The binder covers a mostly helical surface on a CZB domain-containing protein from Acidithiobacillus, where small alanine and glycine residues lie among polar and charged side chains. The binder is a nanobody, whose three variable loops are called CDR1, CDR2 and CDR3.

Target sequence: MRTSTEGFSSLFQQILTQLDRLRFDIDASIDAFAQGEIPPEILLTIAKADDVRWVSQVLEAVAGNDLRFQSDEWADHCACRLGKWMDGPGQEKFGKLPEFVALAEVHPEVHQTGKAVIAAFHSGDSSAVSAGVERLRQLSVLVQEKLDALRGSILSTERVEDSDPVLLTKA

Starting nanobody: QVQLQESGGGLVQPGGSLRLSCAASGTTSDLFFLGWYRQAPGKERELVASIFVTGFTNYAESVEGRFTISRDNVKNTLYLQMNSLKPEDTAMYYCRDITSGSWGQGTQVTVSS

In silico complex, binder last:
Amino acid sequence: MRTSTEGFSSLFQQILTQLDRLRFDIDASIDAFAQGEIPPEILLTIAKADDVRWVSQVLEAVAGNDLRFQSDEWADHCACRLGKWMDGPGQEKFGKLPEFVALAEVHPEVHQTGKAVIAAFHSGDSSAVSAGVERLRQLSVLVQEKLDALRGSILSTERVEDSDPVLLTKA
Amino acid sequence: QVQLQESGGGLVQPGGSLRLSCAASGTTSDLFFLGWYRQAPGKERELVASIFVTGFTNYAESVEGRFTISRDNVKNTLYLQMNSLKPEDTAMYYCRDITSGSWGQGTQVTVSS
Repeated sequence: MRTSTEGFSSLFQQILTQLDRLRFDIDASIDAFAQGEIPPEILLTIAKADDVRWVSQVLEAVAGNDLRFQSDEWADHCACRLGKWMDGPGQEKFGKLPEFVALAEVHPEVHQTGKAVIAAFHSGDSSAVSAGVERLRQLSVLVQEKLDALRGSILSTERVEDSDPVLLTKA
Repeated sequence: QVQLQESGGGLVQPGGSLRLSCAASGTTSDLFFLGWYRQAPGKERELVASIFVTGFTNYAESVEGRFTISRDNVKNTLYLQMNSLKPEDTAMYYCRDITSGSWGQGTQVTVSS
């Protein structure tokens, strides 16, 4: 017969499961909204939050027993919506911007480093985990800076288009 | 699968230098995170230095300032320059592709007067 402590732990696990479902549903809704031509500056703000969350999930997995990272499929399942945007609409519209190119050079390393940290964790290699975590935190800061720079460049480009003399003479 | 082959080990006196090499062949498109490990007799294998494809490096405290890890992404070769060698550096040295988990066969470094 389970103790009240075990019953409380089961309730806590149910709450965590429901929070994960909510996160999944929110992500699916954002993905569907982004497919409908969300303004790029809003998408890049969302992508910045995605980076923070992805890094946090990797760090949580290596700090505890997150069964979601025991599957190779799950490791790839956290595919970044930023990466999808950069391989498609972002590339088409903004691929020549220096800020886009700079982001494209750094962004894949975040995912590669996260995967390397998880692999080191599964092999029990705490020193490699520490080295990877140090790099992952550094990369997260760098990607956020590149996202901010790209967002700024896109907004500046839109201001130039909006400053068409005809458009400016209309109040 | 990636295949890793170390070379450059040997016998050297304290204060001496050695340069280890690790040649990668096979599936080398994803050599993202590489490292040198060492295992002294009776001890666990430990990470000595690591390097990312972009050149970012990390070192164990015991070798920092004396060892330099580097890589040639064109030749798919990993290096370890070991200077100011001490008897405590005596170990079998292994190259590893940390992401895939693949290991080399090892090369012996012996520091003895």

Numbering runs sequentially along each chain and follows no antibody scheme. Here, residues numbered below 100 belong to the binder and those above 100 to the target. All structures and effects on binding are computed, not measured, and each outcome reflects how a structure prediction model judges the interface. Each variant is compared with its parent, the best design up to that point.

## Tyrosine at 98

What does Ile98Tyr do in CDR3? The variant ranks far worse, and the starting design remains the parent. Ile98 rests against the target's Ala128, whereas with tyrosine the model cannot place the binder with confidence. The long ring may not fit where a compact, branched side chain does, but there are no reliable new contacts to show it.

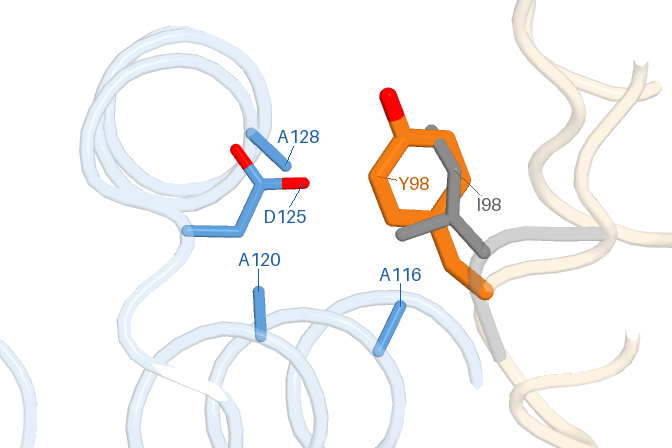
Ile98Tyr, with the old side chain in gray, the new one in orange and the target's Ala116, Ala120, Asp125 and Ala128 in blue. These views use one predicted model apiece and draw its polar contacts as dashes; the description keeps to bonds found in a majority of the models.

## Serine at 54

How does Thr54Ser fare in CDR2? Computed binding goes up, and this variant becomes the parent. Thr54 hydrogen-bonds to the target's Glu109 and Arg135 and also presses against Glu109. Serine keeps the hydrogen bonds without that close packing, which suggests that the hydroxyl is the useful part and the methyl group slightly crowds a charged neighbor.

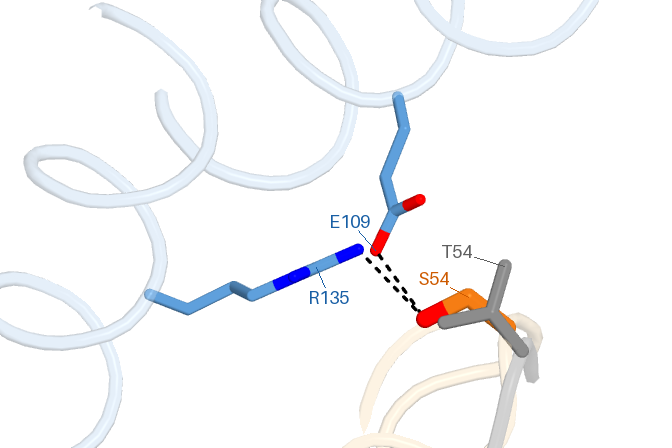
Thr54Ser beside the target's Glu109 and Arg135.

## Tryptophan at 33

What comes of Phe33Trp in CDR1? The calculation favors it, and it is carried forward. Phe33 lies on the target's Ala116 and Ala128, and tryptophan extends that coverage to Ala131 and Gly132, although the binder's Ile98 loses touch with Ala128. Such small residues leave a shallow, open patch that a broad ring is probably better able to fill.

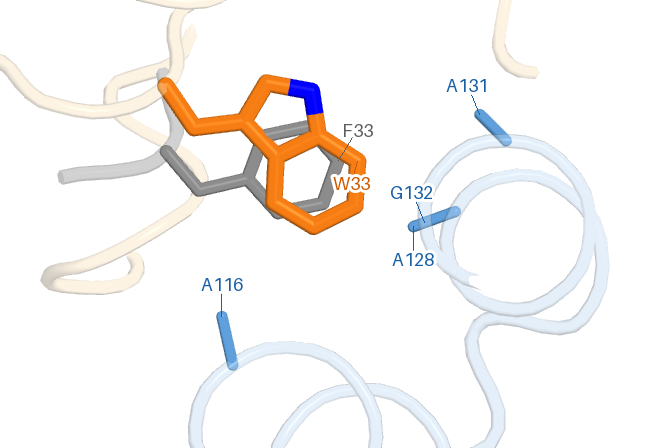
Phe33Trp with the target's Ala116, Ala128, Ala131 and Gly132.

## Aspartate at 32

What happens with Phe32Asp, next door in CDR1? It is computed to be strongly unfavorable and is dropped. The phenylalanine ring lies across the target's Glu109, Gln112 and Thr113, while aspartate only grazes Gln112. Lost surface contact is a likely cause, and a negative charge near Glu109 may add to the cost.

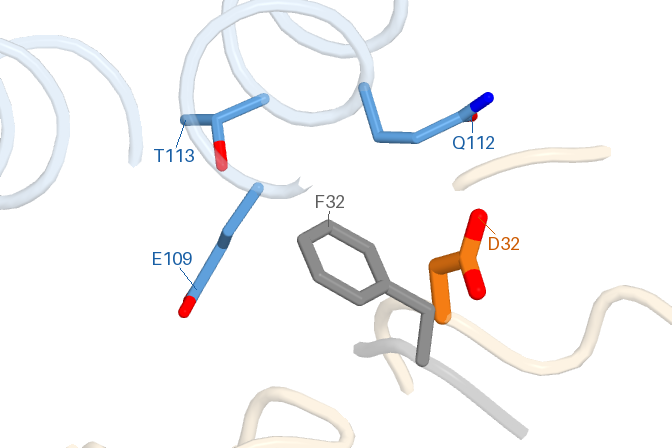
Phe32Asp near the target's Glu109, Gln112 and Thr113.

## Serine at 58

Does Asn58Ser in CDR2 make a difference? The variant ranks about level with the parent, so Asn58 stays. Both side chains touch the target's Ala131, but the shorter serine gives up the hydrogen bond to Glu134. That bond seems to add little, perhaps because water can serve the glutamate equally well.

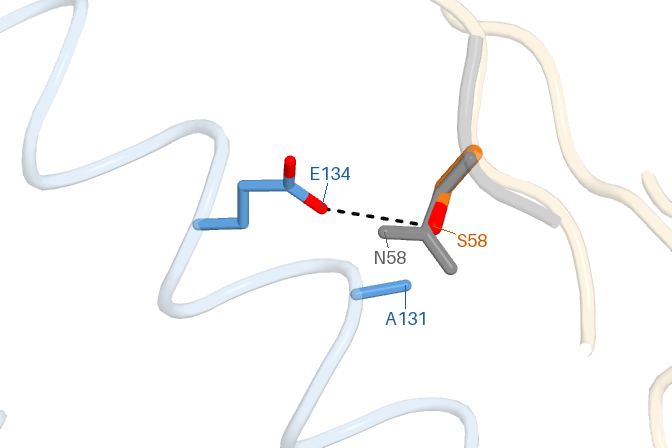
Asn58Ser with the target's Ala131 and Glu134.

## Isoleucine at 52

What is the effect of Phe52Ile in CDR2? Computed binding goes down sharply, and the change is discarded. Phe52 sits against the target's Thr113 and Arg135, where a flat ring can lie along the arginine side chain. With isoleucine, no dependable arrangement of the complex emerges, so this parent appears to rely on the ring's reach or shape.

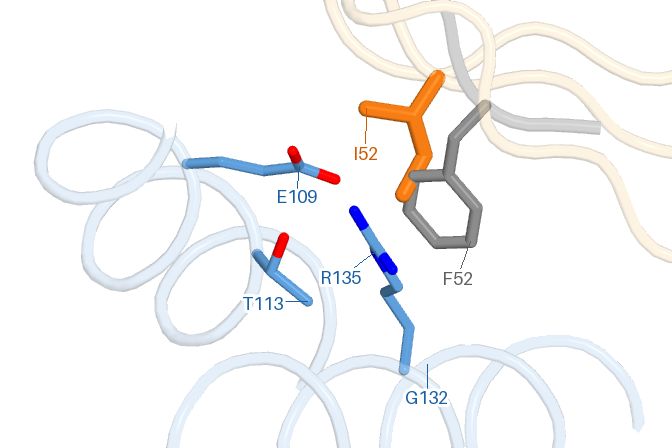
Phe52Ile among the target's Glu109, Thr113, Gly132 and Arg135.

## Leucine at 52

And Phe52Leu, which branches farther from the backbone? This variant also ranks far worse, leaving the parent as it is. In place of the phenylalanine's contacts with Thr113 and Arg135, there is again only an uncertain placement of the binder. Hydrophobic character alone does not seem sufficient in this parent.

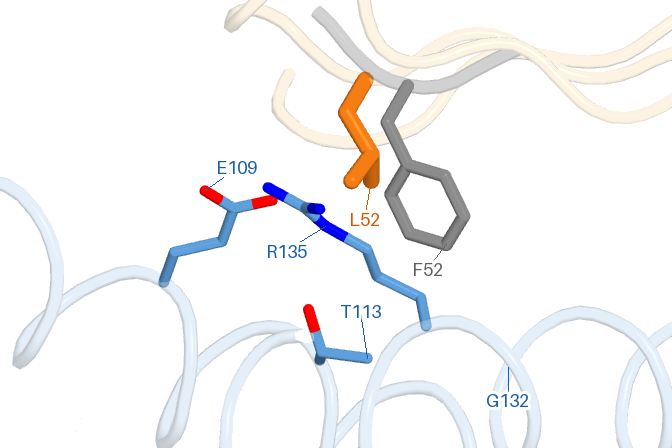
Phe52Leu among the target's Glu109, Thr113, Gly132 and Arg135.

## Positions 32, 56 and 99

How do Phe32Tyr, Phe56Trp and Thr99Val, one in each loop, perform together? The combination is computed to be favorable, and all three changes enter the parent.

In CDR1, Phe32 touches the target's Glu109, Gln112 and Thr113. Tyr32 lies along Gln112, Thr113 and Ala116, and hydrogen-bonds to Thr113 and the backbone of Glu109. In CDR2, Trp56 keeps the phenylalanine's contacts with Glu134, Arg135 and Gln138 and adds a hydrogen bond to Gln138. In CDR3, Thr99 has no lasting contact, whereas Val99 meets Ala116. Meanwhile, the binder's Ser54 loses its bond to Arg135.

Rings that can hydrogen-bond plausibly suit these polar patches, as valine suits an alanine, but this variant cannot assign the gain to any one change.

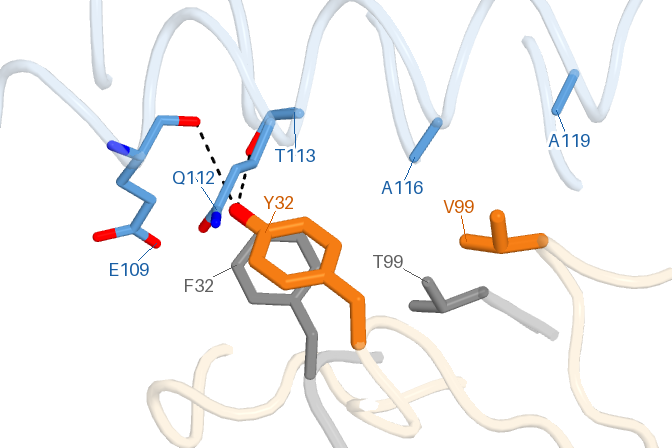
Phe32Tyr and Thr99Val with the target's Glu109, Gln112, Thr113, Ala116 and Ala119.

## Glycine at 52

What follows when Phe52Gly removes a side chain altogether? The calculation strongly disfavors it, and Phe52 is kept. Glycine makes no sustained contact to replace those with Thr113 and Arg135. The binder's Trp56 gains a hydrogen bond to Glu109 but loses its contact with Glu134 and its bond to Gln138, and Tyr32 lets go of the Glu109 backbone. The gap appears to unsettle the neighboring rings.

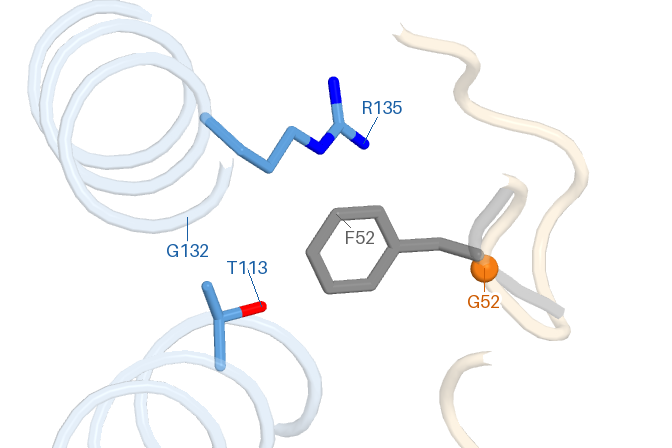
Phe52Gly with the target's Thr113, Gly132 and Arg135.

## Position 52 in the current parent

How does Phe52Ile fare alongside Tyr32, Trp56 and Val99? Computed binding is essentially unchanged, and the parent keeps Phe52. Isoleucine only brushes Glu109, Thr113 and Arg135, without the ring's firmer contact with the latter two, and Trp56 no longer rests on Gln138. The contacts do not explain why a change so costly earlier is tolerated now. The strengthened surroundings may hold the binder well enough for a smaller hydrophobic side chain to serve.

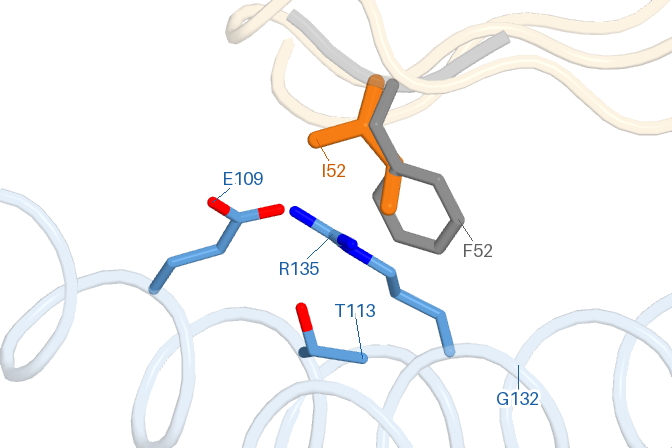
Phe52Ile with the target's Glu109, Thr113, Gly132 and Arg135 around it.

## Asparagine at 32

Where does Tyr32Asn rank? It ranks far worse than the parent and is set aside. Asparagine hydrogen-bonds to Gln112, but the tyrosine's packing along Gln112, Thr113 and Ala116 disappears, as do its bonds to Thr113 and the Glu109 backbone. Taken with the aspartate variant, this suggests that the position needs a ring's broad surface, with or without a charge to complicate matters.

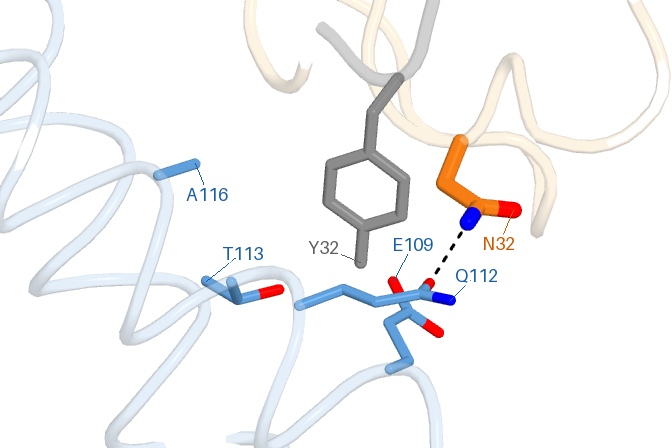
Tyr32Asn near the target's Glu109, Gln112, Thr113 and Ala116.

## Tyrosine at 33

What does Trp33Tyr bring? It is computed to be unfavorable, so Trp33 stays. Tyrosine still touches Ala116 and Ala128 and hydrogen-bonds to the Ala128 backbone, but it does not reach Ala131 or Gly132. The binder's Phe52 picks up Gly132, and Ile98 meets Ala120 and Ala128, while Tyr32 loses Thr113 and its bond to the Glu109 backbone. The new contacts apparently cannot make up for the smaller ring and the loosened neighbor.

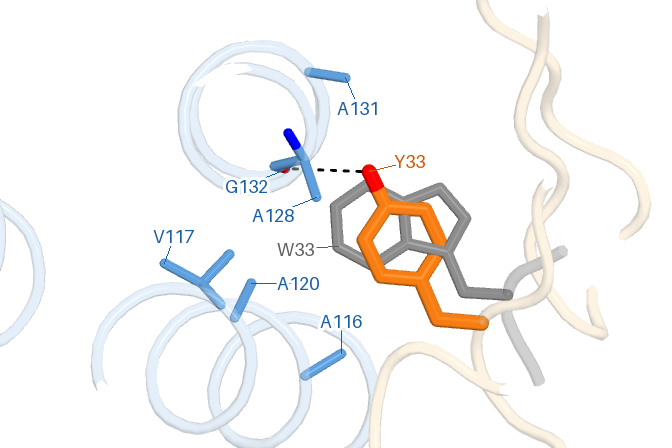
Trp33Tyr with the target's Ala116, Val117, Ala120, Ala128, Ala131 and Gly132.

## Asparagine at 52

What is the result of the polar change Phe52Asn? Computed binding goes down steeply, and the parent stands. Asparagine trades the packing against Thr113 and Arg135 for a hydrogen bond to Glu109. Tyr32 shifts from the backbone of Glu109 to its side chain, and Trp56 gains Ala131 while easing off Glu134 and Gln138. Since isoleucine is tolerated in this parent and glycine is not, nonpolar bulk seems to be what is missing.

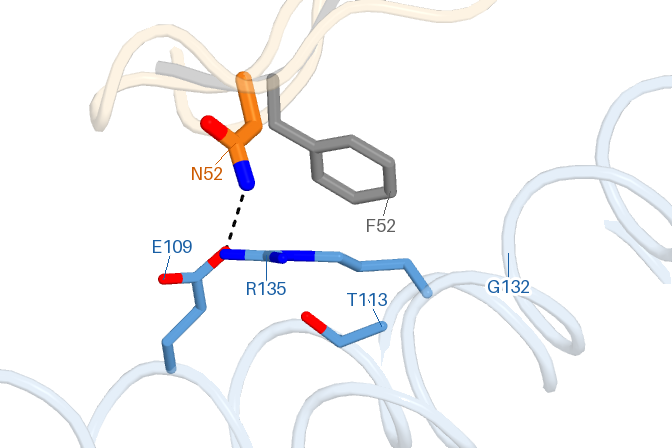
Phe52Asn among the target's Glu109, Thr113, Gly132 and Arg135.

## Phenylalanine at 33

What if Trp33Phe restores the starting residue? The reversal is heavily disfavored by the calculation and is not kept. Phenylalanine holds Ala116 and Ala128 but leaves Ala131 and Gly132. The binder's Leu47 and Ile98 move onto Ala128, yet Tyr32 again loses Thr113 and the Glu109 backbone. Tryptophan thus appears both to cover the patch and to help seat Tyr32. Tyrosine's backbone hydrogen bond may explain its milder penalty here.

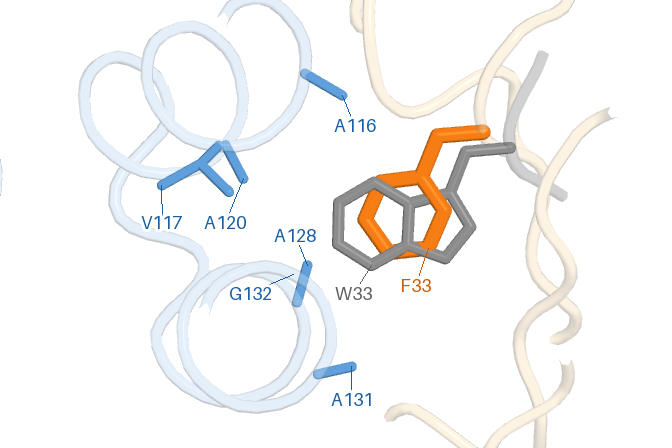
Trp33Phe with the target's Ala116, Val117, Ala120, Ala128, Ala131 and Gly132.

## Serine at 99

How does Val99Ser affect the design? The variant ranks worse, so Val99 remains. Valine touches Ala116, while serine finds no stable partner on the target. Tyr32 also leaves Ala116 and Phe52 leaves Thr113, although Tyr32 gains contact and a hydrogen bond with the Glu109 side chain and Ser54 recovers its bond to Arg135. Nonpolar packing around Ala116 seems worth more than those polar gains.

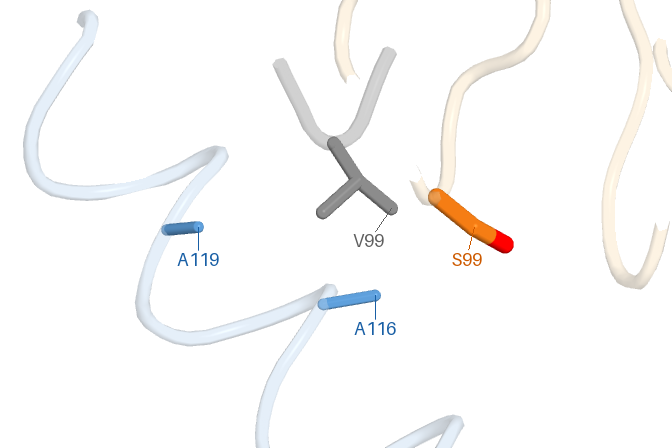
Val99Ser beside the target's Ala116 and Ala119.

## What this target wants

The best design carries Phe32Tyr, Phe33Trp, Thr54Ser, Phe56Trp and Thr99Val. It ranks far better than the start, and its interface is predicted with confidence.

Final nanobody: QVQLQESGGGLVQPGGSLRLSCAASGTTSDLYWLGWYRQAPGKERELVASIFVSGWTNYAESVEGRFTISRDNVKNTLYLQMNSLKPEDTAMYYCRDIVSGSWGQGTQVTVSS

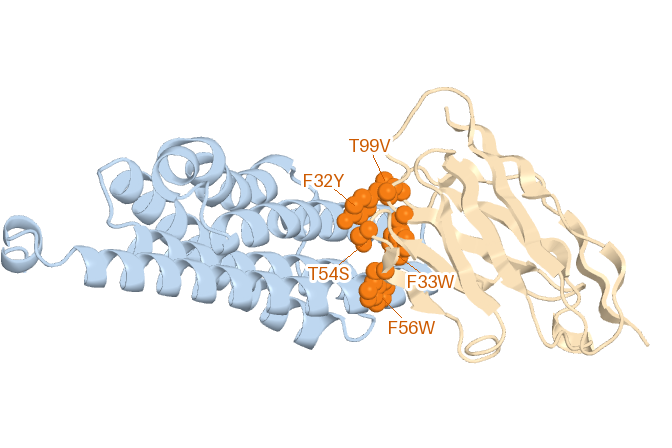
The whole final complex, with the target in pale blue, the binder in pale orange and the side chains that differ from the start as orange spheres.

The predictions favor an interface carried by aromatic side chains. Tryptophan is preferred at binder position 33, spanning the target's Ala116, Ala128, Ala131 and Gly132. Position 32 wants a ring along Gln112 and Thr113. Position 52 wants nonpolar bulk against Thr113 and Arg135, with phenylalanine the dependable choice and isoleucine tolerated only in the later parent.

Around these, the calculation favors a small hydroxyl at 54 facing Glu109 and valine over serine at 99. Trp56 lies against Glu134, Arg135 and Gln138, though its individual worth is untested. The same is true of framework Tyr37 and CDR3 Arg96, which hold Asp125 through a hydrogen bond and a salt bridge, respectively. Position 58 accepts asparagine or serine.

The predictions argue against short polar side chains at 32 and 52, glycine at 52, a smaller ring at 33 and tyrosine at 98. On this surface, a new hydrogen bond is not expected to repay the loss of a well-seated ring.